# Designing a minibinder for Mini-ribonuclease 3

The target is Mini-ribonuclease 3: MDNQQDNHIKLLNPLTLAYMGDAVLDQYVRTYIVLKLKSKPNKLHQMSKKYVSAKSQAQTLEYLMEQEWFTDEEMDILKRGRNAKSHTKAKNTDVQTYRKSSAIEAVIGFLYLEKREERLEALLNKIITIVNER

The starting binder is: HEYTLEEQKMVVENIIEEIEGLEKNIKKVKVSLKIAKDPSKREAVKKKYGKEPEDVIKMHKADIKEMEEELKKLKEEELPEALEKVKELLKQQ

Backbone model:
């Protein structure tokens, strides 16, 4: 694989970026729950949903937008992620919640694939903090 | 930001996909708005959103306006600009 083509990551389809972002966020949240919270095994999935549900992701995005937390580059990714069409069977999630959850996942996927490790960790920690303080 | 010809074609493709996605999302919100306005659907709307239908109507109208403004920007500003950059790069061949 030609590593110089990693400069094309911001041009990847926003649903592809969100696909990666979903996994990255989920892994980070599971790590946090396991290592930092004393949850019983049967509560782990319920605890996870507080952080990774489309509704939680949308609320977190709204807060971060109000705080002007994102760089200009990340804002471009968010815009494209918001405009991705809804292909999934997430029929019970309203359109705006889905658009916002896809947008923040796209930024997470972008930072991960660009190997922006410090920025990615800052965003993931911020997400955890925001949900905990809600 | 300067792109190669192939990268600039990807920019155009991304904008076209954004337009198509946004158009579909607007249609979905317009369907939701029509449902929120239907008196026979009042209780279902209240259950789905946890809000009075009148507030849901206001929310959907605001969402559609924002999305249509963004769609106009994509069609009238971003796509033409991206296409012009493709034309400029083609002249360099």

All structures and binding outcomes here are computed by a model, and none has been measured in the laboratory.

## Design 1: Y3→I

What does Y3→I do in the binder's N-terminal loop?

Prediction: It impairs binding. Tyrosine rests against target K10 and L11, whereas isoleucine finds no lasting contact, perhaps for lack of reach. A new hydrogen bond from binder N25 to target S86 does not compensate, and the starting binder remains the incumbent, the best design so far.

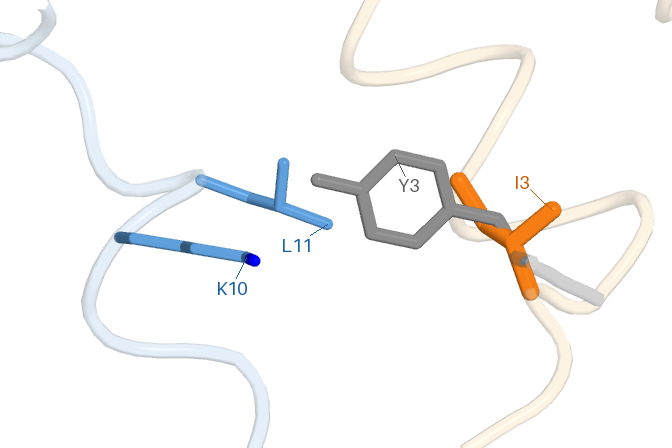
Y3→I beside target K10 and L11, with the old side chain in gray, the new one in orange and target residues in blue. The close-ups each come from a single predicted structure, whose polar contacts are dashed; the text goes by what most predictions agree on, which may be fewer bonds.

## Design 2: G21→E

How does G21→E fare in helix 1?

Prediction: Binding is impaired. Glycine only grazes target N83, A84 and K85, and with glutamate the model cannot place the binder reliably. There may be little room for a side chain here.

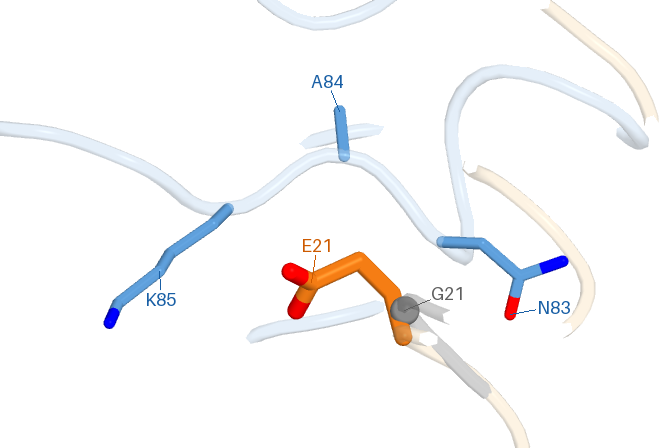
G21→E with target N83, A84 and K85.

## Design 3: N25→E

What follows from N25→E, one turn further along?

Prediction: Binding suffers greatly. Asparagine lies against target V95 and R99, but the glutamate variant has no dependable binding mode. A longer, charged side chain may fit poorly beside the valine, despite the nearby arginine.

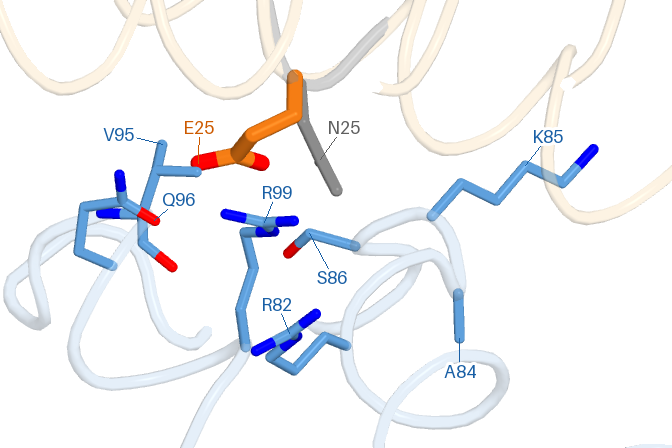
N25→E laid onto the incumbent's pose, near target residues including S86, V95 and R99.

## Design 4: M67→H

What is the effect of M67→H in helix 3?

Prediction: The substitution impairs binding. Methionine packs against target R99, and histidine leaves the binder's placement uncertain. A flexible, nonpolar chain plausibly follows the arginine better than a rigid, polar ring.

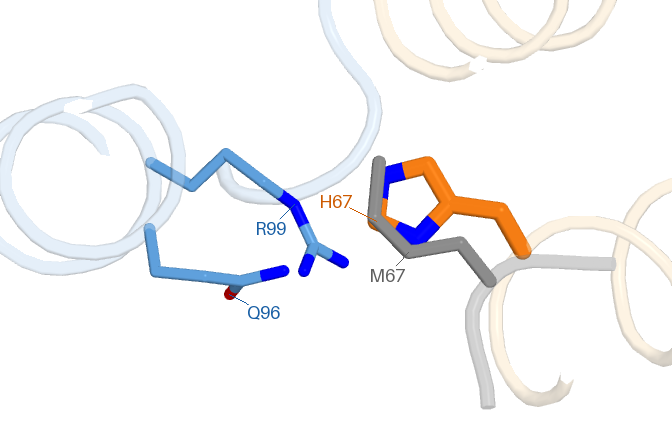
M67→H with target Q96 and R99.

## Design 5: E18→Q

How does the binder respond to E18→Q in helix 1?

Prediction: Binding improves, and this design becomes the incumbent. Glutamine gives up glutamate's salt bridges to target K79 and R80, keeps the packing against R80 and N83, and adds a hydrogen bond to N83. Binder E17 loses its hydrogen bond to target N13. An amide, able both to donate and to accept hydrogen bonds, seems to suit this spot better than a charge.

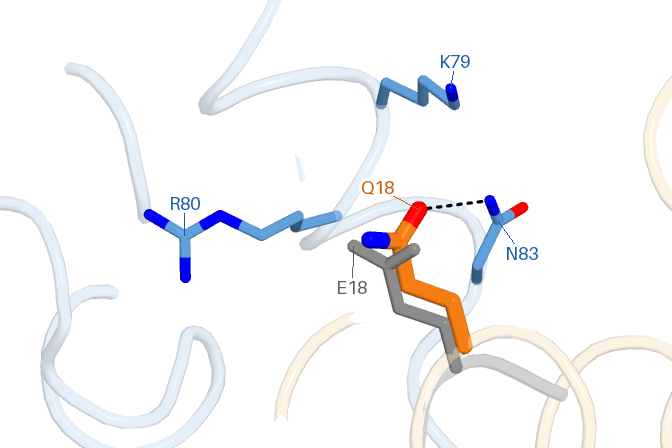
E18→Q with target K79, R80 and N83.

## Design 6: E7→R

What happens with E7→R, early in helix 1?

Prediction: It severely impairs binding. The incumbent's glutamate sits against target N7 and L11, while arginine yields no trustworthy pose. Its bulk, or its positive charge near target K10, could be responsible.

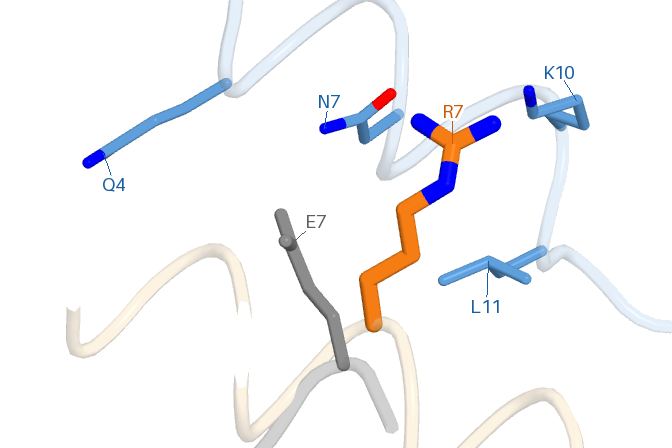
E7→R laid onto the incumbent's pose, with target Q4, N7, K10 and L11.

## Design 7: N14→E

Where does N14→E in helix 1 leave the binder?

Prediction: Binding is much impaired. Asparagine hydrogen-bonds to the backbone of target L11, whereas glutamate simply leans on target R80. Binder Y3 also loses touch with target N7, and binder E7 with target L11. The backbone bond probably anchors this end of the helix.

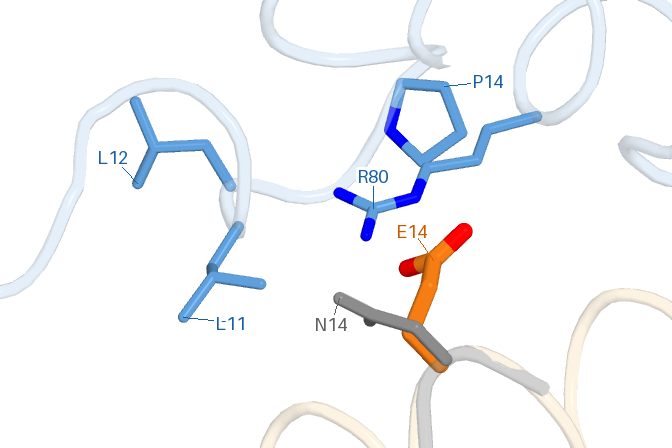
N14→E with target L11, L12, P14 and R80.

## Design 8: E78→Y

What comes of E78→Y in helix 3?

Prediction: This design binds less well than the incumbent. The salt bridge to target K79 disappears, and the binder adopts a different pose, with tyrosine hydrogen-bonding to target K10 and packing against L11. The charge pair may help hold the original orientation.

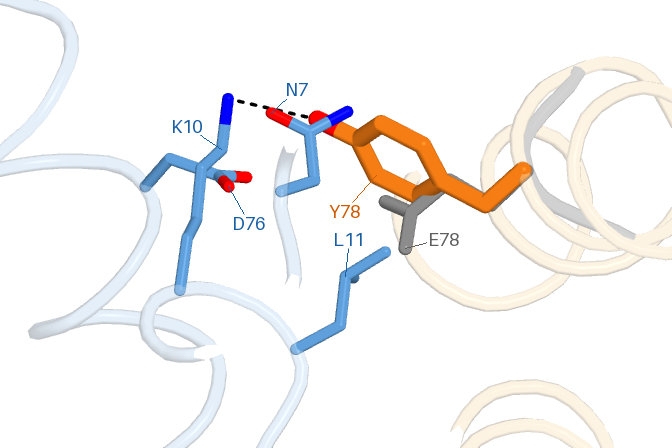
E78→Y, with the old binder laid onto the new pose, near target N7, K10, L11 and D76.

## Design 9: E7→V

How does E7→V compare with the incumbent?

Prediction: It impairs binding. Valine touches target H8 instead of N7 and L11, and binder Y3 comes away from target N7 and K10. A short, branched side chain appears unable to support the same packing.

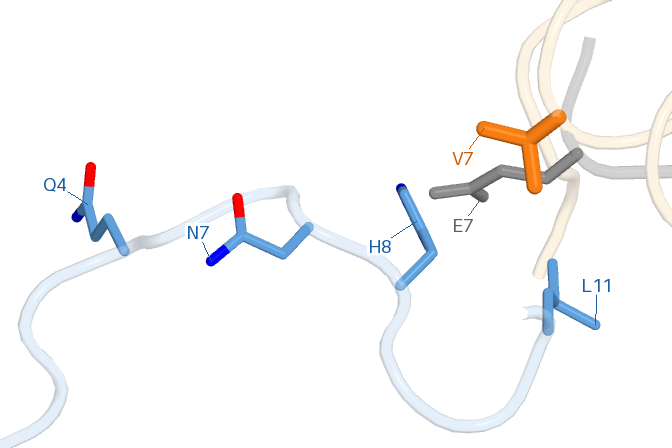
E7→V with target Q4, N7, H8 and L11.

## Design 10: L74→Y

What does L74→Y bring to helix 3?

Prediction: Binding is weakened. Leucine brushes target K79 and N83, and tyrosine only N83. Binder E7 gains contact with target H8 and binder E17 a hydrogen bond to target N13, but binder Y3 leaves target N7, and binder E70 and E78 both lose target K79. The larger ring may disturb its neighbors while adding little itself.

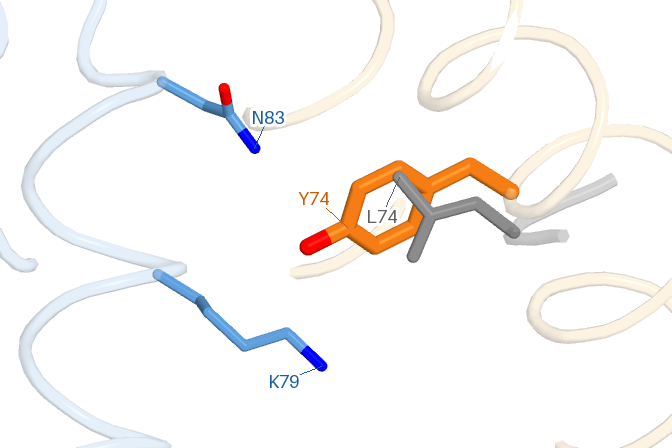
L74→Y with target K79 and N83.

## Design 11: Q18→Y

What is the result of Q18→Y?

Prediction: Binding is sharply impaired. Glutamine packs against target R80 and N83 and hydrogen-bonds to the latter, but with tyrosine the model settles on no convincing complex. The ring may be too bulky for this site.

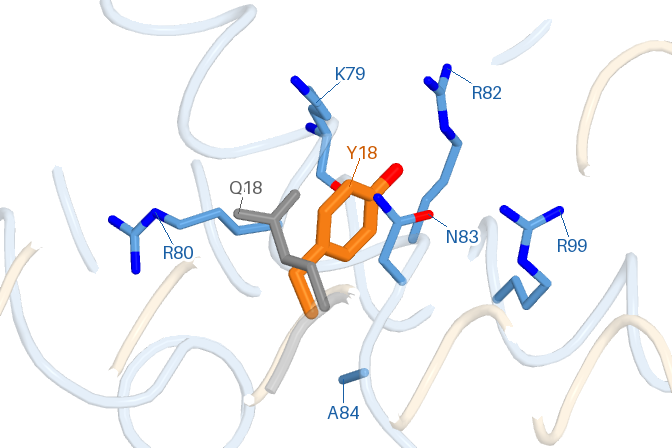
Q18→Y laid onto the incumbent's pose, near target residues including K79, R80 and N83.

## Design 12: D63→V

How does D63→V play out in helix 3?

Prediction: The substitution impairs binding. Valine preserves aspartate's packing against target Q96 but cannot make its hydrogen bond, which suggests that the polar contact matters. Binder N25 also slips off target R99, although binder E17 regains its bond to target N13.

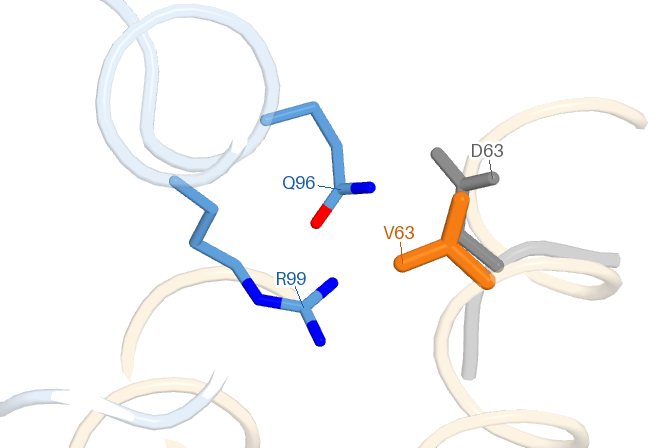
D63→V with target Q96 and R99.

## Design 13: K28→R

What difference does K28→R make in helix 1?

Prediction: Binding is essentially unchanged, so the incumbent stays. Both long, basic side chains lie against target V95. Arginine adds a hydrogen bond to target S86, with no evident benefit.

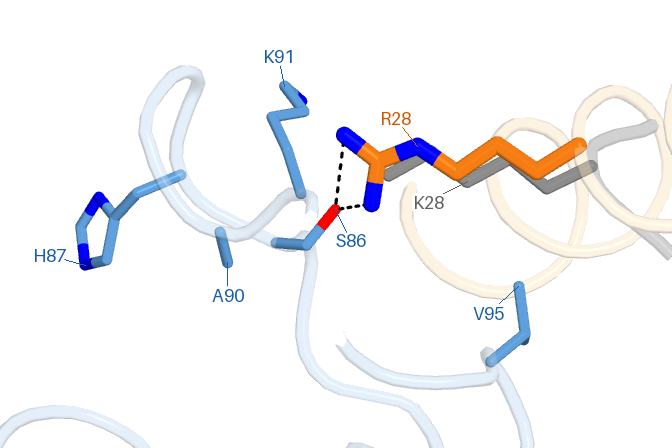
K28→R near target residues including S86, H87 and V95.

## Design 14: E17→N

What happens with E17→N in helix 1?

Prediction: Binding improves greatly, making this design the incumbent, with Q18 retained. Glutamate only skims target N13 and N83, whereas asparagine packs against target K85 and hydrogen-bonds to its backbone. Binder E20 now meets K85 too, and binder V11 meets target L11, though binder E70 loses its packing on target K79. The short amide seems to secure the target loop and seat helix 1 more closely.

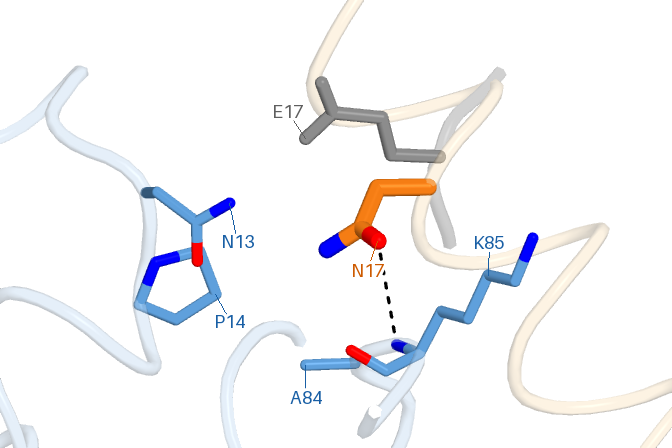
E17→N with target N13, P14, A84 and K85.

## Design 15: Q18→W

How does Q18→W fare?

Prediction: It badly impairs binding. No reliable pose replaces the one in which glutamine engages target R80 and N83. As with tyrosine, a large aromatic ring probably crowds the site.

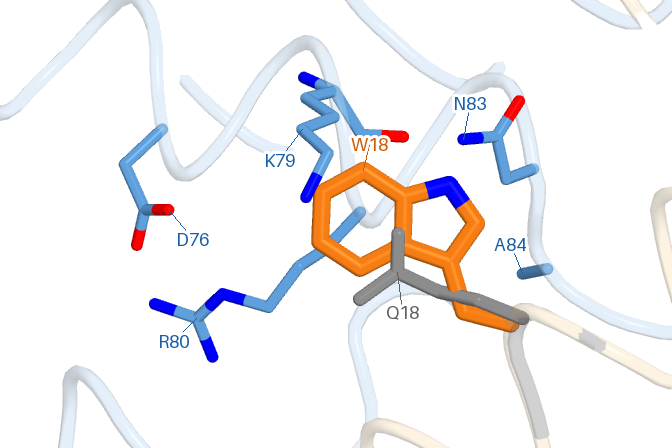
Q18→W laid onto the incumbent's pose, near target residues including K79, R80 and N83.

## Design 16: E70→F

What follows from E70→F in helix 3?

Prediction: Binding is heavily impaired. Glutamate forms salt bridges with target R82 and R99, while phenylalanine packs against target K79 and R80 in a shifted pose. Binder Q18 and E78 gain polar contacts with target R80, and binder D63 with target R99, but binder Y3, E7 and N14 each lose a contact. The acid likely keeps the helices in register with the target.

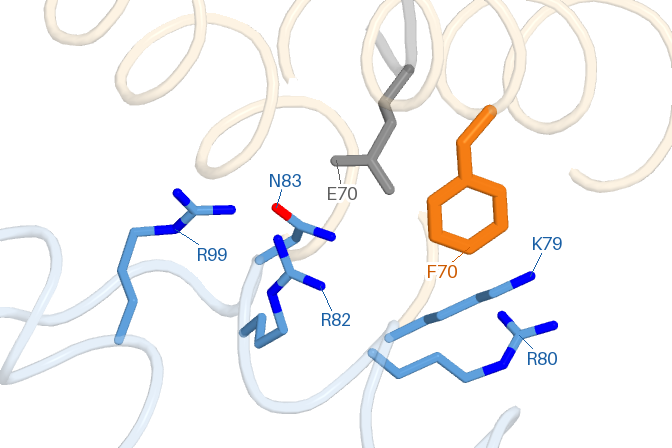
E70→F with target K79, R80, R82, N83 and R99.

## Design 17: Y3→Q

What is the effect of Y3→Q in the N-terminal loop?

Prediction: Binding is impaired. Tyrosine covers target K10 and L11, but glutamine hardly reaches L11. Binder E7 touches target H8 and loses its hydrogen bond to target N7. Together with the isoleucine result, this suggests that the broad ring is useful here.

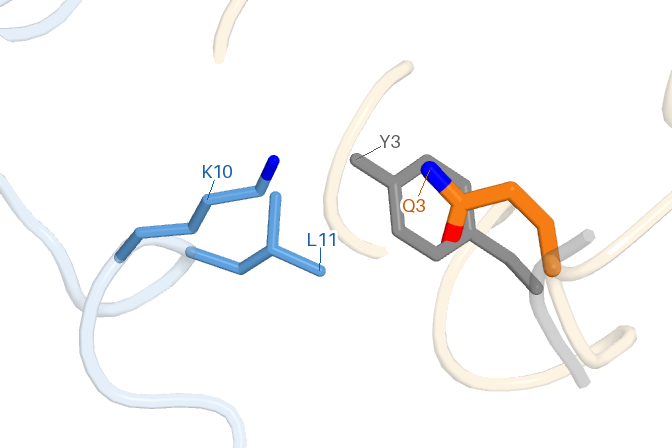
Y3→Q with target K10 and L11.

## Design 18: E7→S

What does E7→S do?

Prediction: It impairs binding by a wide margin. Glutamate hydrogen-bonds to target N7 and packs against N7 and L11, whereas serine contacts only target H8. Binder Y3 also loses target K10. Like valine, serine is probably too short.

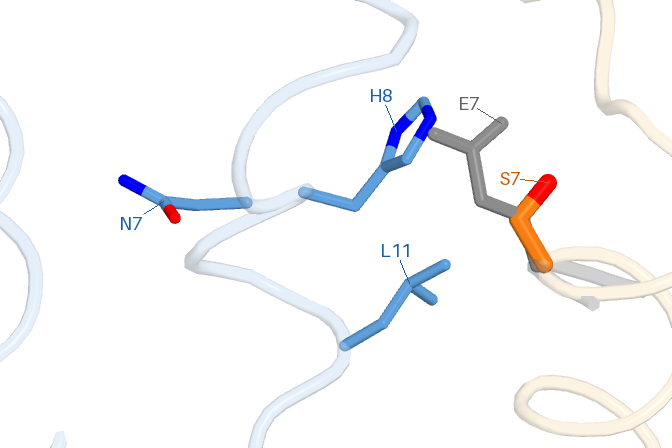
E7→S with target N7, H8 and L11.

## Design 19: N25→V

How does the binder respond to N25→V?

Prediction: Binding is far poorer. Asparagine's fit against target V95 and R99 gives way to an uncertain pose. Since glutamate also fares badly, the site may need a small, neutral amide, though the contacts do not establish why.

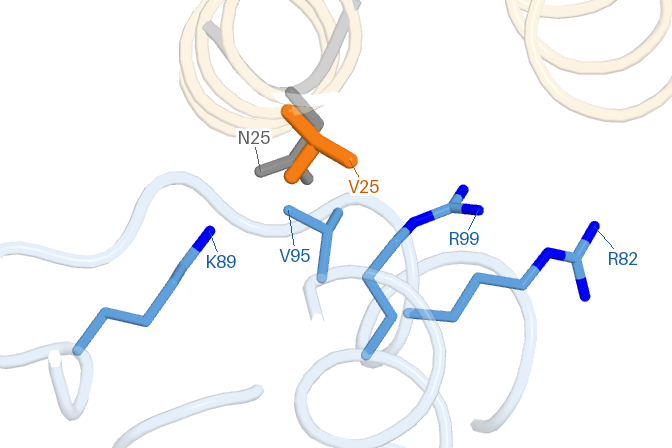
N25→V laid onto the incumbent's pose, with target R82, K89, V95 and R99.

## The final design

The best binder is design 14, which carries E18→Q + E17→N and is predicted to bind far better than the starting binder.

Its sequence is: HEYTLEEQKMVVENIINQIEGLEKNIKKVKVSLKIAKDPSKREAVKKKYGKEPEDVIKMHKADIKEMEEELKKLKEEELPEALEKVKELLKQQ

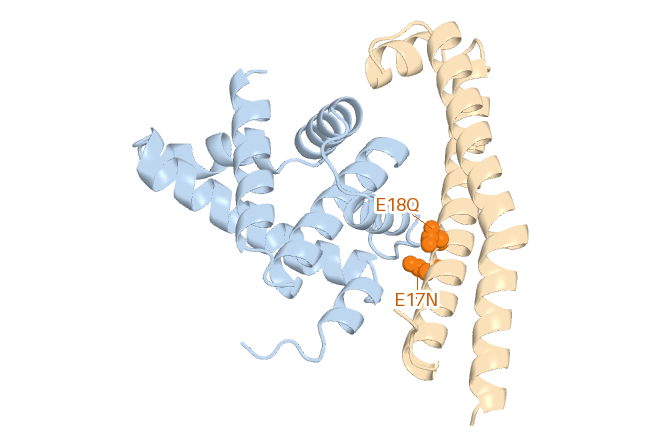
The final complex, with the target in pale blue, the binder in pale orange and the side chains that differ from the start as orange spheres.

## What the target wants

The predictions favor neutral amides along the middle of binder helix 1. N14 and N17 bond to the backbone at target L11 and K85, Q18 bonds to target N83, and N25 fits against target V95 and R99. Glutamate does worse at all these positions, despite the basic target residues nearby.

Near the binder's N terminus, the predictions favor tyrosine at 3 and glutamate at 7, which join M10 and V11 around target L11. On helix 3, they favor acids: D63 for target Q96, E70 for target R82 and R99, and E78 for target K79. Flexible M67 suits target R99, and binder position 28 accepts lysine or arginine.

The modelled outcomes argue against aromatic rings at binder positions 18, 67, 70, 74 and 78, short or positive side chains at 7, valine at 25 or 63, and glutamate in place of G21.